Designing a nanobody against a DUF5655 domain-containing protein

The target, a DUF5655 domain-containing protein from Bacteroidota: MWTCPICAREFTATNQLHSCRERNLGDFLAGKSAHTVDLFDHLITEFLQLAPVKAYPTKSMIALGLKTNFAYVTQLGKNFIDVVFPFDEIYDDNLCFAKIKTVPGTNQHNHHFRMYLKEDINDEVRGFMRKSLEAES

The starting nanobody, numbered sequentially along its chain: EVQLQASGGGLVQAGGSLRLSCAASRSLSDIFRTGWYRQAPGKQRELVASIQFNGRTRYPDSVKGRFAISRDNAENTVYLQMNSLKPEDTAVYYCNTLTYLASEFWGQGTQVTVSS

Structure prediction before any mutation:
């Protein structure tokens, strides 16, 4: 199953040709609280210090990518955002990840970070942000 | 593709004001950040104002309190109000946009000249 990174449509074949409608991230952010939009834009600001990261909506979440998708904003709550870092190793010696879940049948370990405040992006989190981008190099 | 058209430059006496406009060819609602930069001869281009999708603005100390950036989404236009102009503000001013897809677009420059 492949989800087009531009239009969020699902297909059985990777990179399937189709008539793709561009999705506007601003429309996806519409209706979210001002605080939540501030958190998301701060996350983007922090990533842009490291690399030209792309952010775009999928079916129900926002994908973050360079060559491939390396992270996801999985929830835009009333006063928080949830960010998932899929790594191929388990990093459980930290204070920032609320949980780590392995995708069944894979070596994908989803590390869940809930951001309530801009300051929740600290040096530990920045370290994992850099690690997520190293896999893209 | 976003096409940007900057206008409003000109000659002004020190202490005067100018308002620059940057018209975008498409909606500003999918643009992460719009900014104004300036470049004087022999110097590097420097940021003078930016506004993000969430409305957050940023200014360097050299213009803070004198310059104000604003956005009109209905007109797809970003403005730079420049007050209390000094000869040091003389430069070519450029607007740019950065989309959420990490694409960066630059407008053509508009000359601002501040005489004493």
């Amino acid at each position: 199953m492949w989800t087009c990174p531009i239009c969020a449509r699902e297909f059985t074949a990777t990179n399937q040709l189709h008539s793709c409608r561009e999705r506007n991230l601003g429309d996806f952010l519409a209706g979210k609280s001002a605080h939540t939009v501030d958190l998301f834009d701060h996350l983007i600001t922090e990533f842009l210090q490291l690399a030209p990261v792309k952010a775009y909506p999928t079916k129900s979440m926002i994908a973050l990518g360079l060559k491939t998708n390396f992270a996801y904003v999985t929830q835009l709550g009333k006063n928080f955002i949830d960010v998932v870092f899929p790594f191929d190793e388990i990093y459980d010696d930290n204070l920032c990840f609320a949980k780590i879940k392995t995708v069944p049948g894979t070596n994908q370990h989803n590390h869940h970070f809930r951001m309530y405040l801009k300051e929740d992006i600290n040096d530990e989190v920045r370290g994992f942000m850099r690690k997520s981008l190293e896999a893209e190099s | 593709e976003v096409q940007l058209q900057a206008s409003g430059g000109g000659l002004v006496q020190a202490g005067g004001s100018l308002r620059l406009s940057c018209a975008a060819s498409r909606s500003l609602s999918d643009i992460f950040r719009t900014g104004w930069y300036r470049q004087a001869p022999g110097k590097q281009r420097e940021l003078v104002a930016s506004i993000q999708f969430n409305g957050r603005t940023r200014y360097p100390d050299s213009v803070k309190g004198r310059f104000a950036i604003s956005r009109d989404n209905a007109e797809n236009t970003v403005y730079l109000q420049m007050n209390s102009l000094k000869p040091e503000d003389t430069a070519v001013y450029y607007c740019n946009t950065l989309t959420y897809l990490a694409s960066e677009f630059w407008g053509q420059g508009t000359q601002v000249t501040v005489s004493s």

All structures and binding effects described here come from prediction, not from measurement.

Round one changes the binder's aspartate 30 to glutamine, glutamine 52 to phenylalanine, leucine 98 to glutamine and leucine 101 to tryptophan. Asp30 rests against target Asn24 and Leu101 against target Tyr56, while the other two only graze the target. With these substitutions, binding is predicted to be far poorer. No reliable pose emerges, and no single change can be blamed.

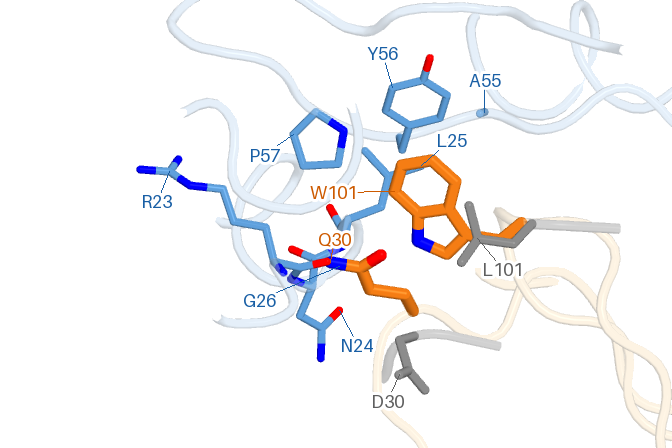
Tryptophan 101 and glutamine 30 overlaid on the earlier pose near target Tyr56 and Asn24, with old side chains gray, new ones orange and target residues blue. In every panel, a dashed line is a polar contact in that particular model; the text follows the consensus of the predictions, so the two can differ.

Round two changes only glutamine 52 to threonine, in CDR2, where the glutamine brushes target Asp41 and Thr45. Against the incumbent, the best design so far, the prediction is far worse. The binder has no dependable placement, which such slight original contacts do not explain.

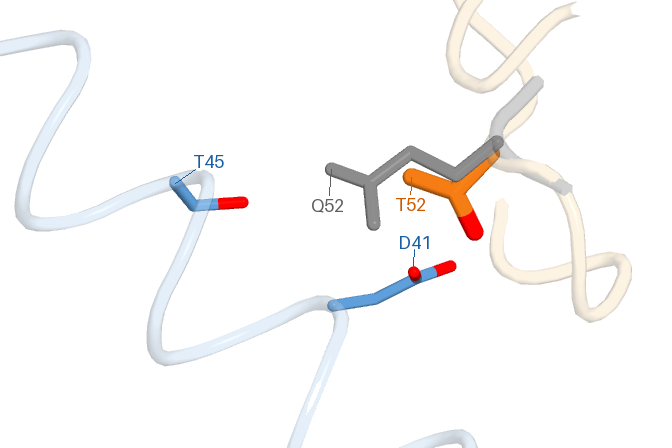
Threonine 52 overlaid on the earlier pose near target Asp41 and Thr45.

Round three takes aspartate 30 to phenylalanine and glutamine 52 to glutamate, altering the contact with target Asn24 and the light touch on Asp41 and Thr45. The modeled grip loosens greatly, and the pose is uncertain. Glutamate may be repelled by target Asp41, though the phenylalanine could also be responsible.

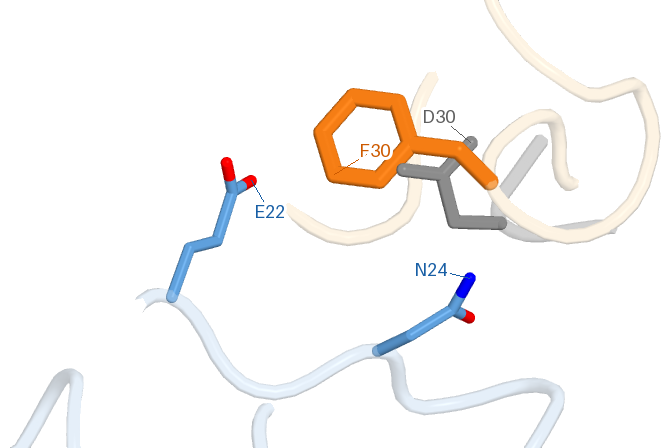
Phenylalanine 30 overlaid on the earlier pose near target Glu22 and Asn24.

Round four changes asparagine 54 to glutamine and alanine 102 to arginine. Asn54 hydrogen-bonds to target Asp38 and Asp41, and Ala102 lies against target Pro52. Should the binder carry both, its affinity is expected to fall steeply. No clear pose forms; perhaps one of these sites lacks room for a longer side chain.

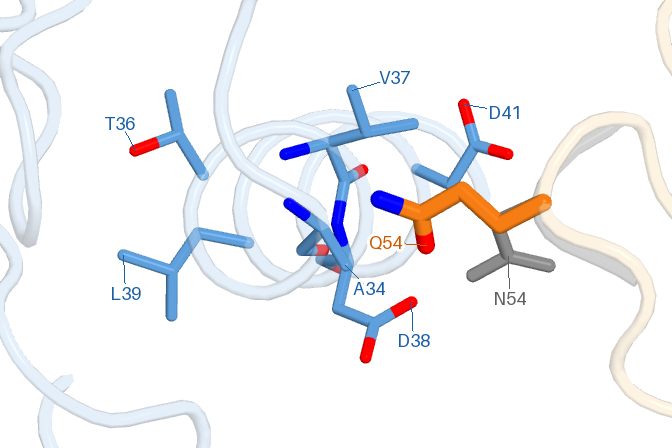
Glutamine 54 overlaid on the earlier pose near target Val37, Asp38 and Asp41.

Round five combines serine 29 to glutamine, phenylalanine 53 to leucine, asparagine 54 to aspartate and leucine 101 to alanine. Ser29 hydrogen-bonds to target Asn24, Phe53 covers target Gly26, Leu29 and Val37, and the other two meet the aspartate pair and Tyr56, respectively. In the model, this set appears to impair binding severely, leaving no trustworthy pose. Shrinking two hydrophobic side chains and adding an acid beside two acids are both plausible causes.

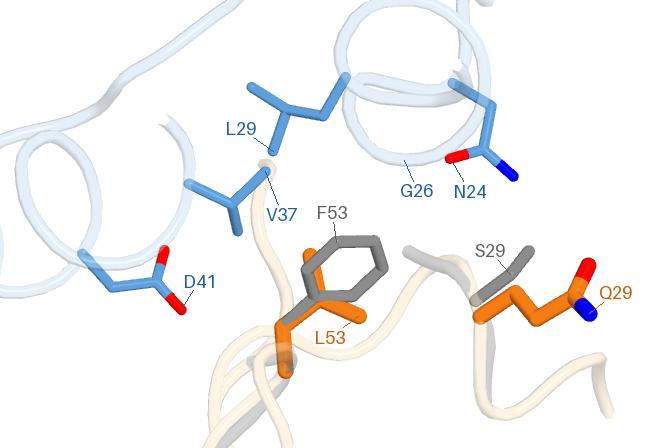
Leucine 53 and glutamine 29 overlaid on the earlier pose near target Asn24, Gly26, Leu29 and Val37.

Round six changes leucine 101 to glutamate, at the CDR3 position that leans on target Tyr56. If this substitution is made, predicted binding is poorer. Glu101 makes a backbone hydrogen bond with target Ala55 but loses the Tyr56 packing. The pose shifts: binder Phe32 leaves target Ile44 for Leu29 and Val37, and the contacts with target Asn24 disappear. A carboxylate is probably a poor replacement for leucine against an aromatic ring.

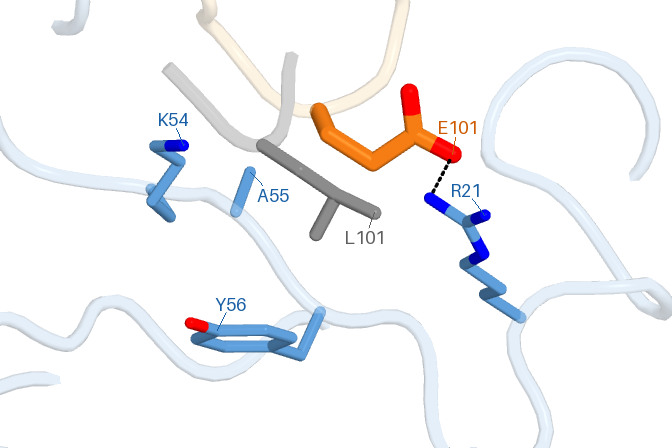
Glutamate 101 near target Lys54, Ala55 and Tyr56.

Round seven changes asparagine 54 to serine, at the site bonded to target Asp38 and Asp41. The prediction comes out better, and this design becomes the incumbent. Ser54 hydrogen-bonds to both aspartates, keeps the backbone bond to Asp41, and packs against both and target Val37. Binder Asp30 also takes over the bond to target Asn24 from Ser29. A short hydroxyl side chain likely lets the loop settle closer to the acidic helix.

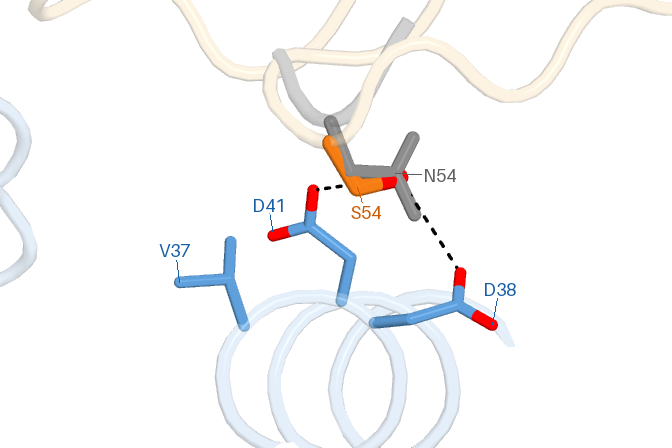
Serine 54 near target Val37, Asp38 and Asp41.

Round eight changes aspartate 30 to tyrosine, glutamine 52 to histidine, phenylalanine 53 to arginine and tyrosine 100 to histidine. Asp30 and Gln52 now hydrogen-bond to target Asn24 and Thr45, respectively. Phe53 and Tyr100 share a hydrophobic patch including target Leu25, Leu29, Val37 and Phe40. The computed grip is much weaker, with no settled pose. Putting more polar groups on that patch may be the cost, but nothing isolates it.

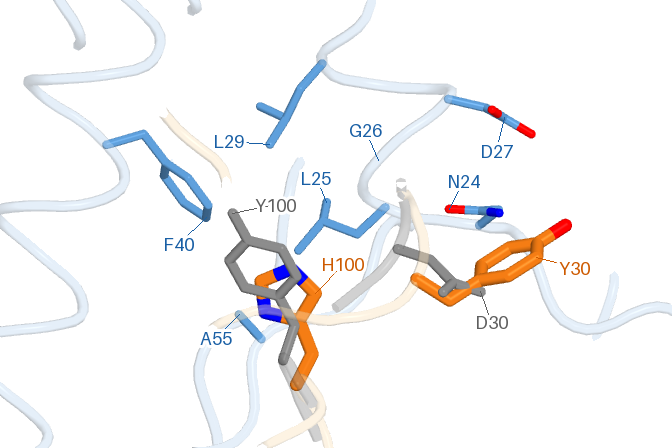
Histidine 100 and tyrosine 30 overlaid on the earlier pose near target Asn24, Leu25, Leu29 and Phe40.

Round nine changes alanine 102 to serine, beside target Pro52. With this substitution, affinity is expected to hold about steady, so the incumbent stays. Ser102 keeps the packing and adds hydrogen bonds to the backbone of target Pro52 and Val53. These may only repay the cost of stripping water from the hydroxyl.

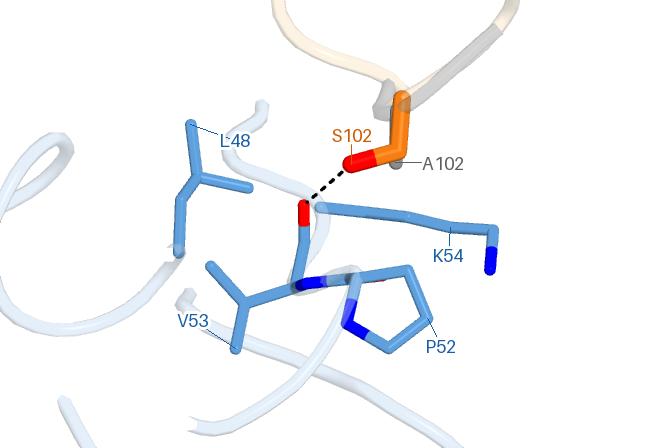
Serine 102 near target Pro52 and Val53.

Round ten combines serine 29 to alanine, arginine 56 to leucine, tyrosine 100 to phenylalanine and alanine 102 to glutamate. Ser29 now hardly reaches the target, Arg56 forms a salt bridge with target Asp38, Tyr100 hydrogen-bonds to target Asp41, and Ala102 meets target Pro52. The modeled effect is a large loss of binding, without a credible pose. Removing the salt bridge while adding an acid may suit this acidic surface badly.

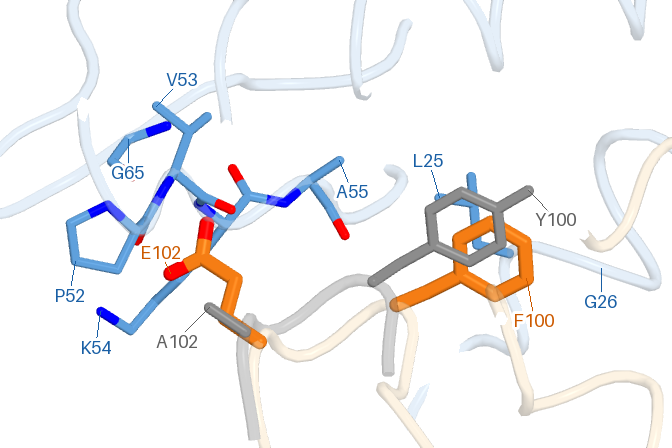
Phenylalanine 100 and glutamate 102 overlaid on the earlier pose near target Leu25, Pro52 and Ala55.

Round eleven pairs glutamine 52 to threonine with tyrosine 100 to phenylalanine. Gln52 bonds to target Thr45, while Tyr100 bonds to target Asp41 and contacts Leu25, Leu29, Phe40 and Ala55. If both are made, binding is likely to be better, and this variant becomes the incumbent. Thr52 now hydrogen-bonds to Asp41, and Phe100 keeps the Leu25 packing and a backbone bond with Ala55. Binder Phe53 gains target Phe40 and Asp41 while leaving Gly26, and binder Arg56 reaches the backbone of Asp38. Threonine may inherit the role of the tyrosine hydroxyl. It fared badly alone in round two, so its value seems to depend on Phe100, Ser54 or both.

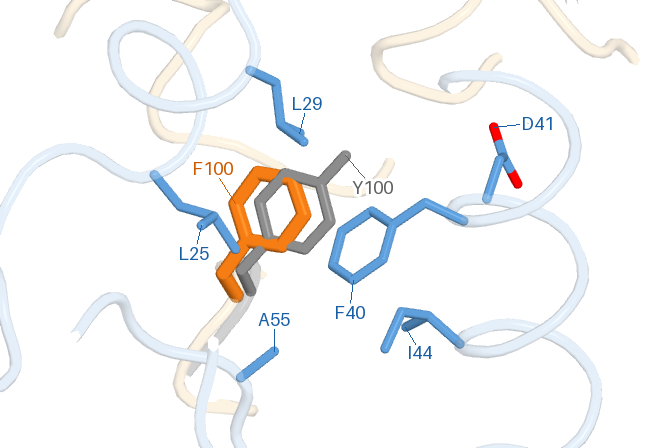
Phenylalanine 100 near target Leu25, Phe40, Asp41 and Ala55.

Round twelve changes leucine 98 to arginine, where the leucine just skims target Leu48. Relative to the incumbent, the prediction is far worse. Arg98 does pack against Leu48, but it probably brings an unpaired charge to a hydrophobic spot. More contact need not mean a better fit.

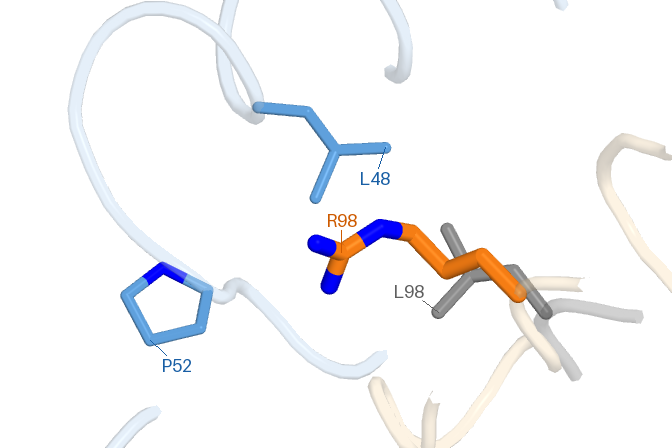
Arginine 98 near target Leu48 and Pro52.

Round thirteen changes arginine 26 to proline, aspartate 30 to glutamate, phenylalanine 32 to tyrosine and alanine 102 to valine. Arg26 has no lasting target contact, Asp30 meets target Asn24, Phe32 lies on target Asp41, Ile44 and Leu48, and Ala102 sits by Pro52. The predicted grip slackens sharply, and the pose is unresolved. A buried tyrosine hydroxyl or a proline-distorted CDR1 could each contribute.

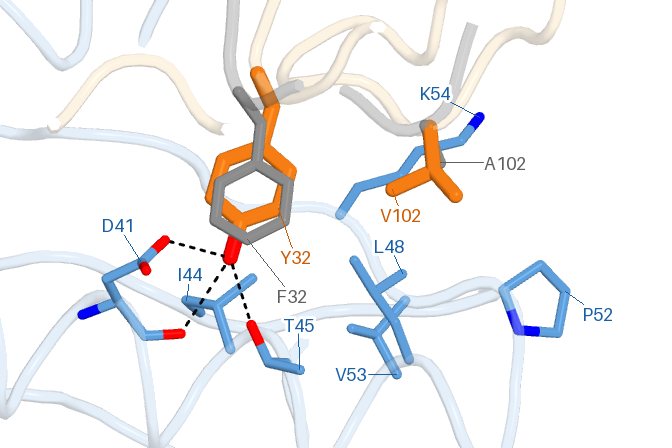
Tyrosine 32 and valine 102 near target Ile44, Leu48 and Pro52.

Round fourteen combines isoleucine 31 to leucine, arginine 33 to serine, alanine 102 to serine and glutamate 104 to glutamine. Ala102 packs against target Pro52, Arg33 grazes target Leu48, and the other two make no persistent contact. Should the binder carry all four, its affinity is predicted to rise, making this the new incumbent. Ser102 again bonds to the backbone of target Pro52 and Val53, binder Leu101 gains target Lys54, and binder Phe32 loses target Asp41. The other three new residues have no stable target contact. Since Ser102 alone made little difference earlier, the contacts do not fully explain the gain.

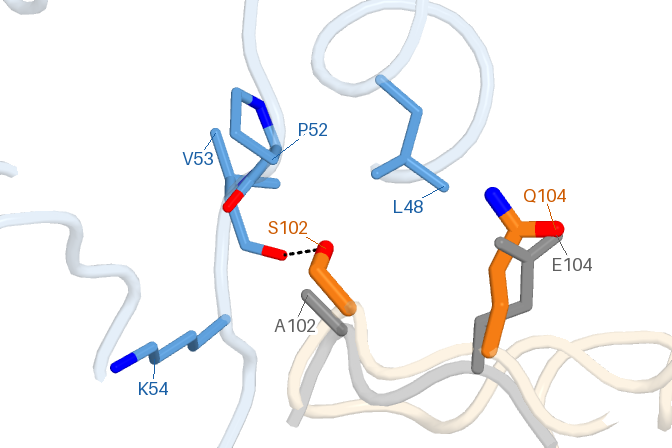
Serine 102 and glutamine 104 with target Leu48, Pro52, Val53 and Lys54.

Round fifteen changes phenylalanine 53 to tyrosine and arginine 56 to lysine. Phe53 contacts target Leu29, Val37, Phe40 and Asp41, and Arg56 forms salt bridges with target Asp38 and Asp41. In the model, the pair appears to impair binding. Tyr53 adds hydrogen bonds to the backbone of Val37 and Asp41 but loses Phe40, while Lys56 loses both salt bridges. Lysine may be unable to span two carboxylates as arginine does, though the two substitutions cannot be separated.

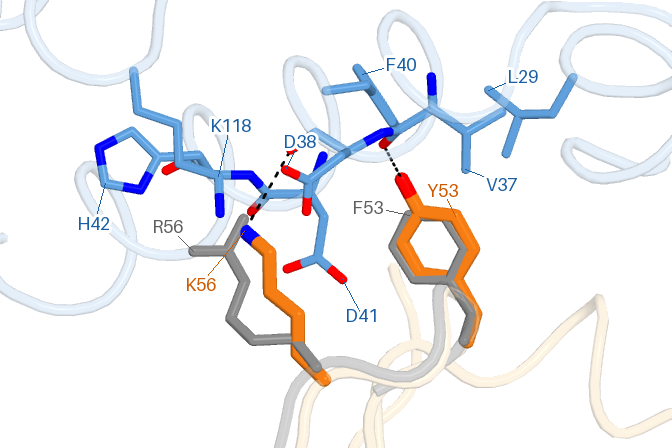
Tyrosine 53 and lysine 56 near target Val37, Asp38, Phe40 and Asp41.

The best design is the one from round fourteen, which retains the substitutions from rounds seven and eleven and is predicted to bind far better than the start, with a confidently modeled interface.

Its sequence: EVQLQASGGGLVQAGGSLRLSCAASRSLSDLFSTGWYRQAPGKQRELVASITFSGRTRYPDSVKGRFAISRDNAENTVYLQMNSLKPEDTAVYYCNTLTFLSSQFWGQGTQVTVSS

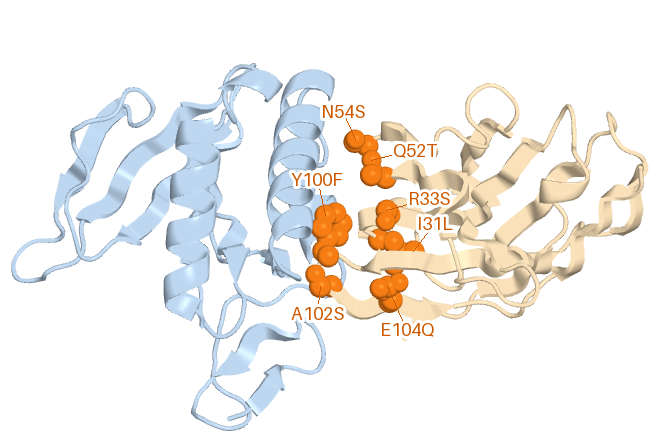
The final complex, with the target pale blue, the binder pale orange and side chains that differ from the start as orange spheres.

The predictions favor a binder that surrounds target Asp41 and Asp38 with hydrogen-bond donors: small hydroxyl side chains at binder positions 52 and 54, with Thr52 succeeding only alongside Ser54 and Phe100, and arginine at 56. They favor hydrophobic residues nearby, with binder Phe53 on target Leu29, Val37 and Phe40, and binder Phe32 on target Ile44 and Leu48. In CDR3, Phe100 covers target Leu25 and pairs its backbone with Ala55, Leu101 rests on target Tyr56, and a small alanine or serine at 102 fits beside target Pro52. The clearest things to avoid are arginine at 98 and glutamate at 101. Acids facing the target aspartates, more polar replacements for Phe32 or Phe53, and larger residues at 102 also look unfavorable, although those were tried only in combination with other changes.